# A nanobody against a Halieaceae short-chain dehydrogenase

A helical glutamate stands out on the target, a short-chain dehydrogenase from Halieaceae, because much of the starting nanobody's CDR2 loop gathers around it. All structures and outcomes here are a model's predictions, plausible but untested by experiment.

Target: MHPIAILTGASSGIGAAAAEQFLEAQYTVINLSRRECPIPEVTTLTTDLSDTQSLANSSKALCEIVTARGVSSVCLVHNASLMLKDRCDTTDDEAMLQALSVNVLGINTLNRALLPLFPSTSSVLYVGSTLSEKAVAGAYSYIVSKHAQLGMMRATCQDLMGRGIHTALICPGFTDTSMLREHVGNDADVLSSLGEMNSYGRLVAPQEIADLIFWAHHHPVINGAVMHANLGQVEH

Starting binder: DVQLQASGGGSVQAGGSLRLSCVASQNVSELYAMGWYRQVPGSQRERVALIGYRRPYYAGSVEGRFTISRDNAKNSIYLQMNNLKPEDSAVYYCRAYYLDSYWGQGTQVTVSS

This is the structural model for those sequences.
Amino acid sequence: MHPIAILTGASSGIGAAAAEQFLEAQYTVINLSRRECPIPEVTTLTTDLSDTQSLANSSKALCEIVTARGVSSVCLVHNASLMLKDRCDTTDDEAMLQALSVNVLGINTLNRALLPLFPSTSSVLYVGSTLSEKAVAGAYSYIVSKHAQLGMMRATCQDLMGRGIHTALICPGFTDTSMLREHVGNDADVLSSLGEMNSYGRLVAPQEIADLIFWAHHHPVINGAVMHANLGQVEH
Amino acid sequence: DVQLQASGGGSVQAGGSLRLSCVASQNVSELYAMGWYRQVPGSQRERVALIGYRRPYYAGSVEGRFTISRDNAKNSIYLQMNNLKPEDSAVYYCRAYYLDSYWGQGTQVTVSS
Repeated sequence: MHPIAILTGASSGIGAAAAEQFLEAQYTVINLSRRECPIPEVTTLTTDLSDTQSLANSSKALCEIVTARGVSSVCLVHNASLMLKDRCDTTDDEAMLQALSVNVLGINTLNRALLPLFPSTSSVLYVGSTLSEKAVAGAYSYIVSKHAQLGMMRATCQDLMGRGIHTALICPGFTDTSMLREHVGNDADVLSSLGEMNSYGRLVAPQEIADLIFWAHHHPVINGAVMHANLGQVEH
Repeated sequence: DVQLQASGGGSVQAGGSLRLSCVASQNVSELYAMGWYRQVPGSQRERVALIGYRRPYYAGSVEGRFTISRDNAKNSIYLQMNNLKPEDSAVYYCRAYYLDSYWGQGTQVTVSS
């Protein structure tokens, strides 16, 4: 048995936690990101999801890995994401294209290259957001792109009918990552305030999302599901 | 992108009171937190009070004397400052946390002995 996990954006946060979870289960783990994963056993293919040539080079390498003898299953986790701060009345076309290139088109390119090669028992998991179904002010292009990922997941479910390959969208709430902590200047009271926006009064741990990703790969019954992992975060 | 306008500074004698106001361009109920910071010349800004989603937080030096509050209808936060001391003299800034953090213009508070 030679199971493979391919994760985008596994250099930190949820992606790194997921990489650790799959390594503990004896998966070969491959990260696609601009920076190396700090976990030594994870192989990083340096990739810019917005760069057509970078993505083509990584896709070629992945195709060779996925078709290697003895590969029993592949879990593809679309976790890398770009969030711009913009509004519907000021976002220029270049900014919109940038968000869509990373969050939508890069995913599409990887799916097109890899999904034809996946054996049965494989999965394609999309890490969405509460903003895949909801909205807040000031994140216009991000919200558009995350709603698009919901559509991509649902279409993936229908297009892979009969292949024994399942999919889901996993929507985290505010998650305790170094990026979030830096955003608030490592202010413990601001972090507490963010946690108070859910019914548990705390931030989601990256490991909780990683556990859900790993579980979802092994449980095809959730094929096509939108899985909200936000501790009951308030809605606006 | 959140614009903040602070007001209410002035001069008072020690033991007096002032009320600072900060009006936000975005609905304050949607922000992650808002707060008041103060700065004396030559020092970094220090947080004095924060109003989070459910409750306020205060620096030890002002606890019991200052009260931060929110008025959603006026899209504002306030800092009621009672029993003022000369060491409370500073430029006071409001700050909002949302997708980024944003600062208002400072308002001078001067407490004379």

Numbering is sequential along each chain, rather than by an antibody scheme. Mutations are always in the binder, and each variant is compared with the baseline, the best design so far.

## CDR2 and the target helix

Problem: What happens to affinity when Y53N/R55G is introduced into CDR2?

Solution: Predicted affinity falls sharply, and the model cannot place the binder reliably. In the baseline, binder Y53 lies against target E196, M197 and V234 and makes a backbone hydrogen bond to target S193, while binder R55 forms a salt bridge with target E196. Losing both the ring and the charge probably leaves this loop poorly anchored.

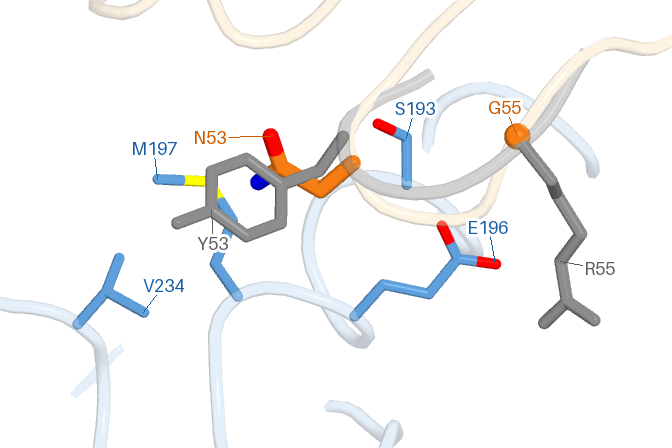
Y53N/R55G overlaid on the baseline pose, with old side chains gray, new ones orange, and target S193, E196, M197 and V234 blue. Throughout, dashed lines are the polar contacts of just the one model drawn; the discussion ignores those that don't recur across predictions.

Problem: With R54K/Y57F in CDR2, is binding tightened or loosened?

Solution: Greatly tightened, the model predicts, and this becomes the baseline. Binder K54 still touches target E196 and binder F57 still rests on target D189, but both positions give up their hydrogen bonds to that glutamate. The contacts do not explain the gain, though they suggest those bonds are dispensable.

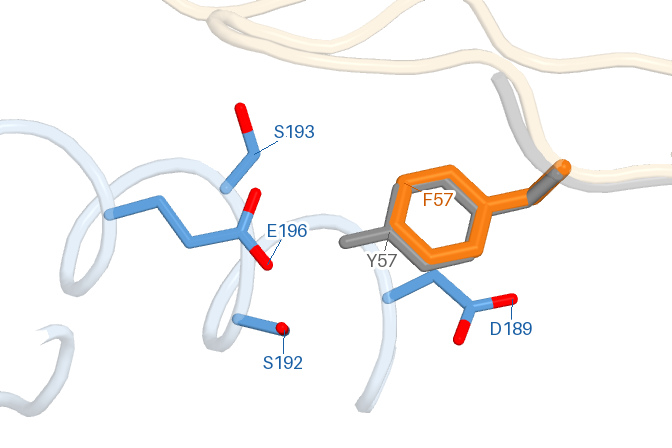
Y57F beside target D189, S192, S193 and E196.

Problem: How does Y53E/S101L, spanning CDR2 and CDR3, alter the interaction?

Solution: The modelled interaction is diminished, so the baseline stays. Binder E53 keeps its contacts with target S193 and M197 but loses V234, and its negative charge near target E196 may be unfavorable. Binder Y32 also loses its backbone hydrogen bond to target S193. New packing, of binder L101 on target H183 and V184 and of binder L99 on target K85, apparently does not compensate.

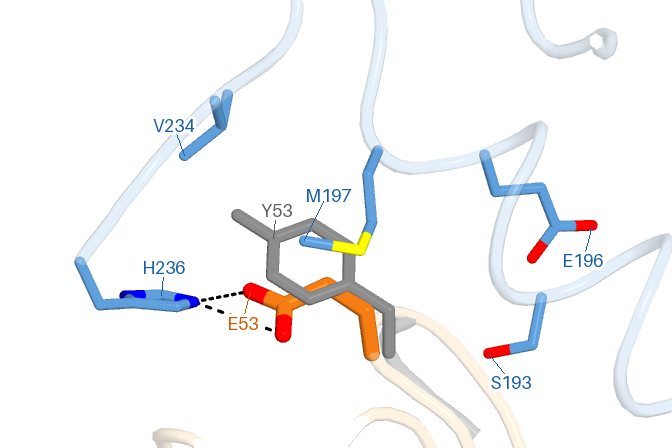
Y53E with target S193, E196, M197, V234 and H236.

## CDR3 and its CDR2 neighbors

Problem: Does the Y53R/Y97R variant lose affinity?

Solution: Yes, a large loss is predicted, with no dependable pose. Binder Y97, in CDR3, normally covers target V184 and V190, much as binder Y53 covers target M197 and V234. Flexible, charged arginines are probably poor substitutes for rings on these nonpolar surfaces.

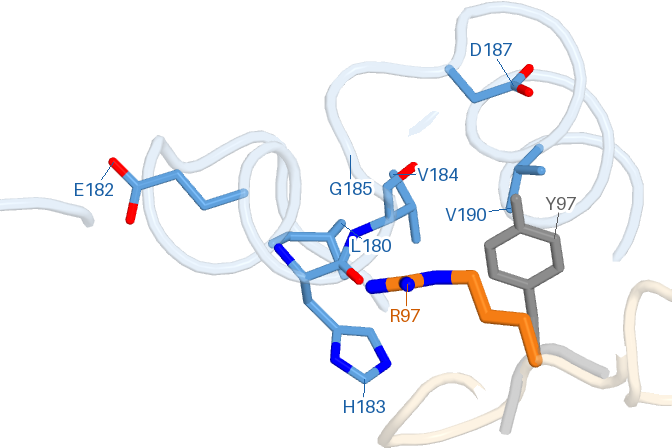
Y97R overlaid on the baseline pose, near target H183, V184, D187 and V190.

Problem: Would R55I/Y98I be a stronger or a weaker candidate?

Solution: Much weaker, by prediction, and its placement is uncertain. Binder Y98, in CDR3, touches target A137 and hydrogen-bonds to its backbone. Isoleucine has no polar group to replace that bond or the salt bridge from binder R55 to target E196, and either loss could matter.

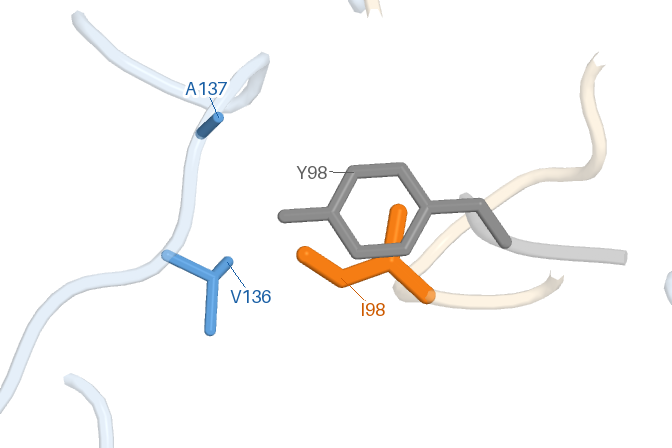
Y98I beside target V136 and A137.

Problem: In your opinion, does F57Y/L99I push affinity up or down?

Solution: Far down in the model, which finds no convincing complex. Binder L99, in CDR3, fits against target M83, G138 and A139, with a backbone hydrogen bond to target H183. Isoleucine branches closer to the backbone and may spoil that fit. However, F57Y, facing target D189, also undoes part of the earlier gainful pair, so the cause remains open.

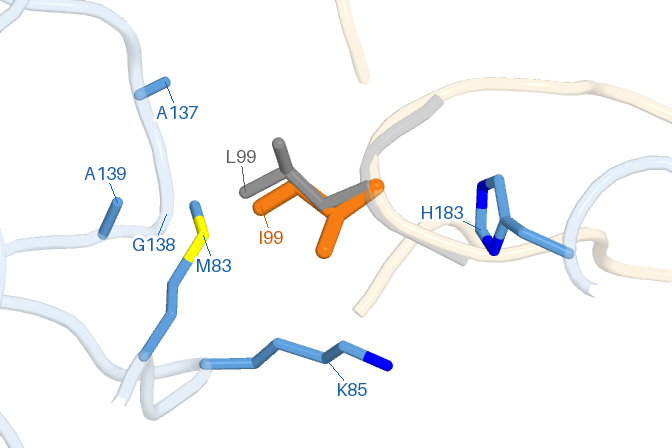
L99I overlaid on the baseline pose, among target M83, K85, A137, G138, A139 and H183.

Problem: What happens to affinity when L50G/Y97E is introduced?

Solution: Computed affinity drops steeply, and the binder adopts a different pose. Binder L50, in CDR2, originally meets target D189 and V190, while binder Y97 covers the target's valines. Now binder G50 makes no lasting contact and E97 touches target P38, outside the original site. Stripping the nonpolar cover from target V190 plausibly releases the binder.

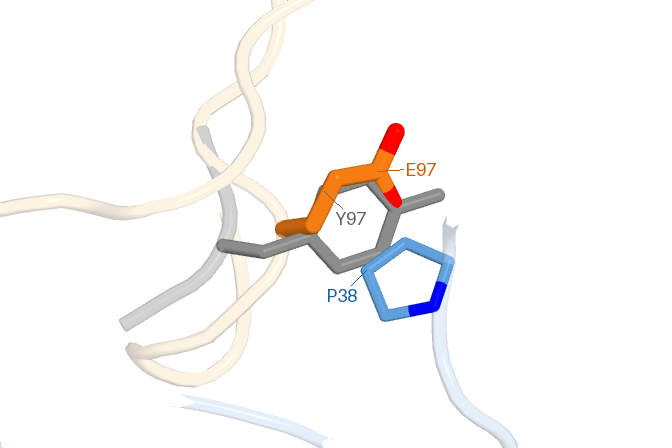
Y97E and target P38, with the baseline binder overlaid on the variant's pose.

Problem: With Y53P/Y97T, is binding tightened or loosened?

Solution: Greatly loosened, by the look of the prediction, which settles on no clear pose. Threonine offers target V184 and V190 much less surface than tyrosine does. Proline likewise offers little to target M197 and V234, and it constrains the backbone where the binder bonds to target S193.

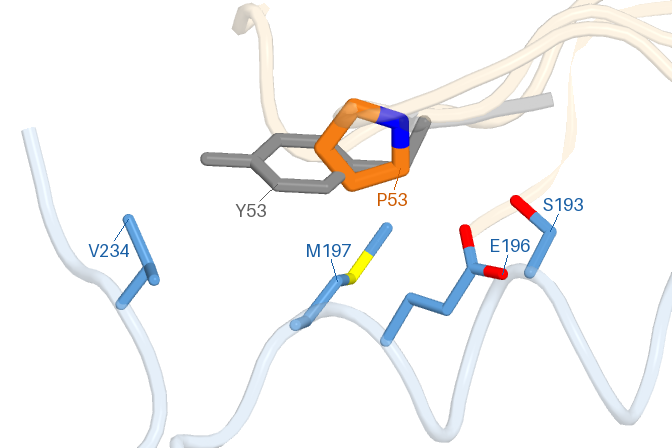
Y53P with target S193, E196, M197 and V234.

## CDR1 and the surrounding nonpolar surfaces

Problem: How does Y32Q/Y53D alter the interaction?

Solution: The predicted interaction is severely diminished, leaving no trustworthy pose. Binder Y32, in CDR1, rests on target F174 and L194, and like binder Y53 it makes a backbone hydrogen bond to target S193. Smaller polar residues probably cover the nonpolar surfaces badly, and the aspartate may repel target E196.

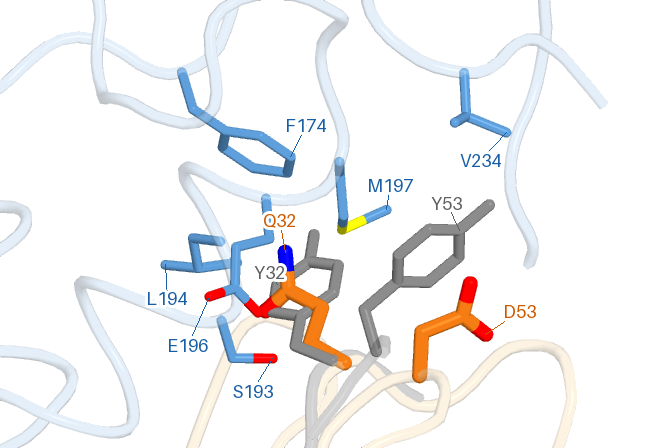
Y32Q/Y53D overlaid on the baseline pose, with target F174, S193, L194, E196, M197 and V234.

Problem: Does the K54Q/Y97E variant lose affinity?

Solution: Yes, the expected loss is large, and the docking is unresolved. Glutamine removes a positive charge beside target E196. Glutamate replaces the ring on target V184 and V190 with an acid, near the already acidic target D187. Y97E has now fared badly with different partners, which casts suspicion on it without isolating it.

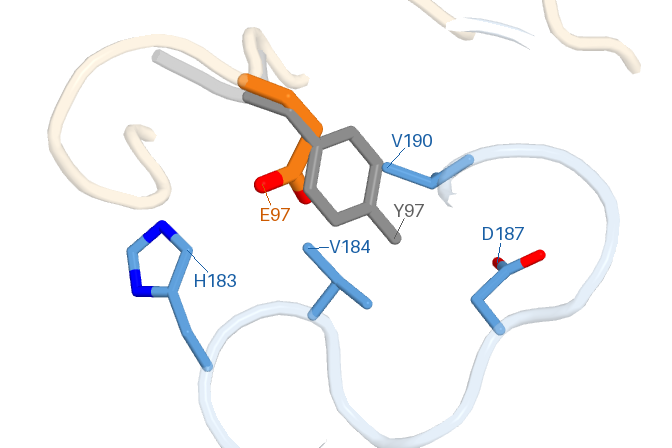
Y97E near target H183, V184, D187 and V190.

Problem: Would Y32L/K54G be a stronger or a weaker candidate?

Solution: Far weaker, the model suggests, without a reliable pose. Leucine is nonpolar but lacks the broad face that binder Y32 presents to target F174 and L194. Glycine removes the side chain that meets target E196 and may make CDR2 too flexible.

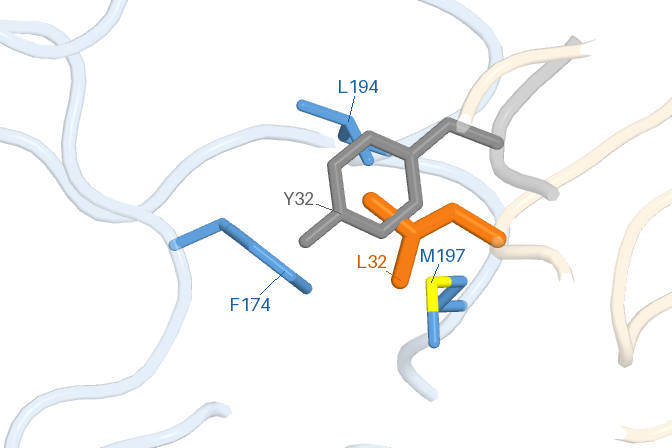
Y32L beside target F174, L194 and M197.

Problem: Would you say Y32W/D100G pushes affinity up or down?

Solution: Up, as predicted by the model, and both mutations enter the baseline. Binder W32 keeps target F174 and L194 and extends to L180 and V184, though the backbone bond to target S193 goes. In CDR3, D100G gives up a salt bridge with target K85 and only grazes target H183. Binder L99 gains a backbone hydrogen bond to that lysine while leaving target M83. The larger ring is a plausible source of the gain, but glycine may help by letting CDR3 adjust.

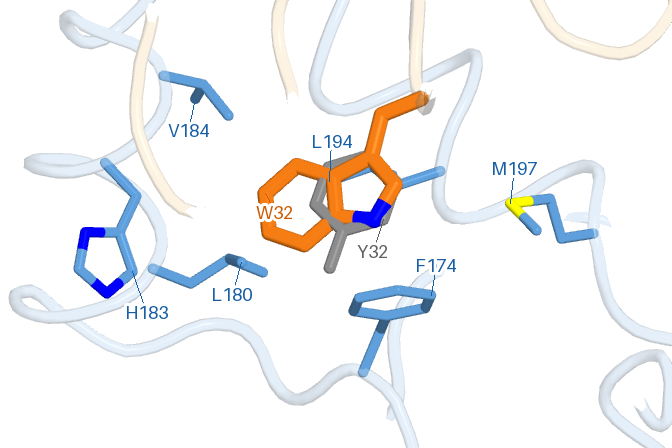
Y32W among target F174, L180, H183, V184, L194 and M197.

## The CDR3 flank and the CDR2 backbone

Problem: What happens to affinity when P56A/S101Q is introduced?

Solution: Predicted affinity rises, and the pair is carried forward. Binder S101 scarcely reaches target H183, whereas Q101 lies along target H183 and V184 and hydrogen-bonds to the backbone of E182 and H183. Glutamine's length and amide tip seem suited to this spot. Binder position 56 makes no persistent contact before or after, but removing proline could reshape CDR2, where R55 gains a hydrogen bond to target S192. Binder L99 loses contact with target G138.

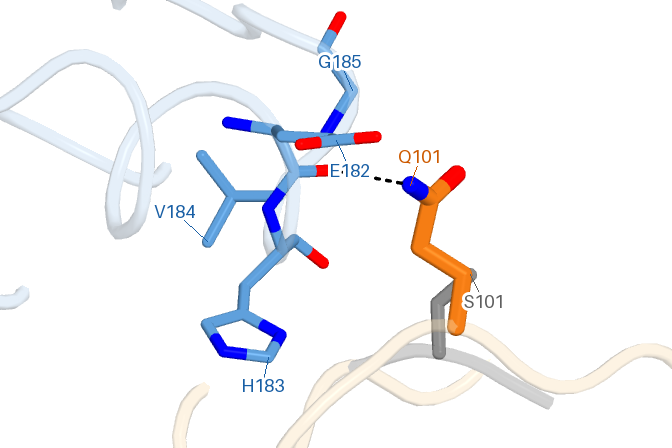
S101Q beside target E182, H183, V184 and G185.

Problem: With Y53M/Y97S, is binding tightened or loosened?

Solution: Much loosened in the computation, with no credible pose. Methionine stays nonpolar but lacks the flat ring that meets target E196, M197 and V234. Serine is probably too small to cover target V184 and V190, and could account for the loss alone.

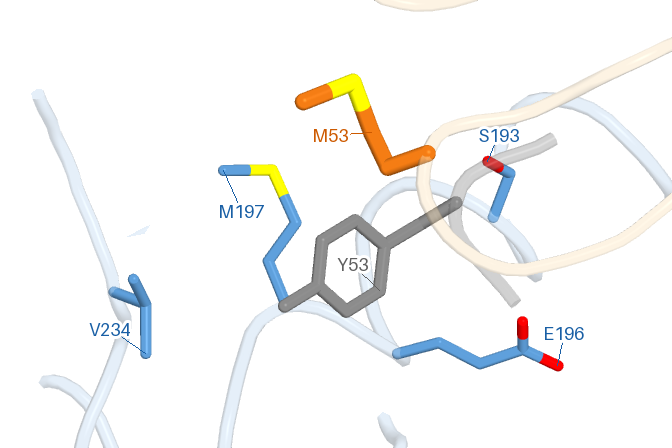
Y53M with target S193, E196, M197 and V234.

Problem: How does G52P/F57L in CDR2 alter the interaction?

Solution: The modelled interaction is strongly diminished, so the baseline stays. Binder P52 presses on target S193, which glycine only brushes, and binder L57 still meets target D189. Yet binder Y53 loses target V234, and binder R55 loses its bond to target S192. Proline may distort the loop, although the missing ring at position 57 could also contribute.

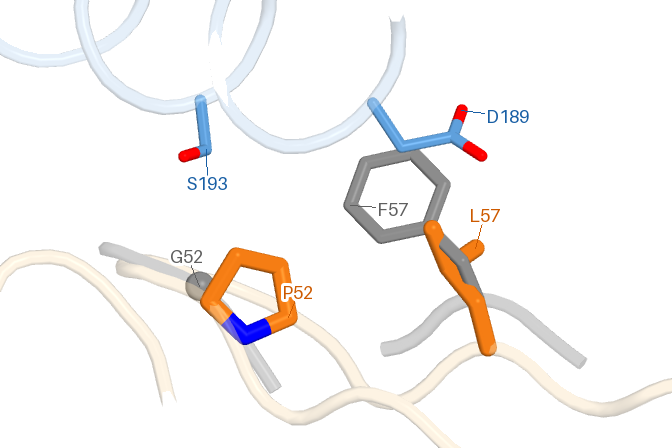
G52P/F57L beside target D189 and S193.

## What the target wants

The best design carries Y32W/R54K/P56A/Y57F/D100G/S101Q. It is predicted to bind far better than the start, with a confidently modelled interface.

Final binder: DVQLQASGGGSVQAGGSLRLSCVASQNVSELWAMGWYRQVPGSQRERVALIGYKRAFYAGSVEGRFTISRDNAKNSIYLQMNNLKPEDSAVYYCRAYYLGQYWGQGTQVTVSS

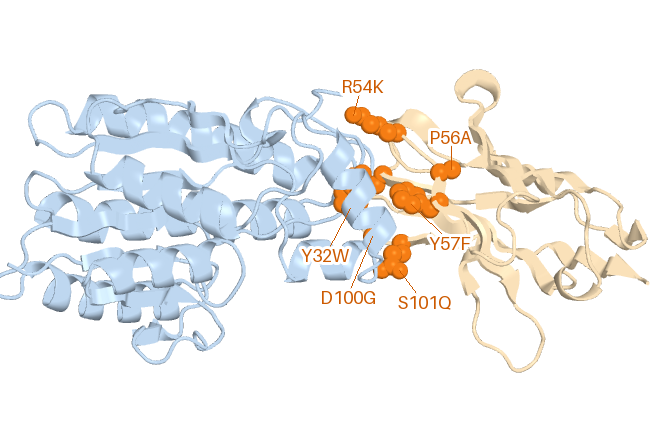
The final complex, with the target pale blue, the binder pale orange and the changed side chains as orange spheres.

The predictions favor broad aromatic side chains on the target's nonpolar patches: binder W32 on target F174, L180, V184 and L194, binder Y53 on target M197 and V234, and binder Y97 on target V184 and V190. Binder L50 and F57 add packing at target D189, and L99 at target M83 and K85.

Around these, the model favors positive charge facing acids, with binder R47 at target D187 and D189, and binder K54 and R55 at target E196. Binder Y98 and Q101 supply hydrogen bonds to the target's backbone. A small residue at binder position 100 appears acceptable despite the lost salt bridge.

The predictions disfavor replacing binder Y53 or Y97, putting smaller residues at position 32, removing the charges at 54 and 55, and introducing proline at 52 or 53. Because every variant pairs two mutations, these preferences remain inferences about individual positions.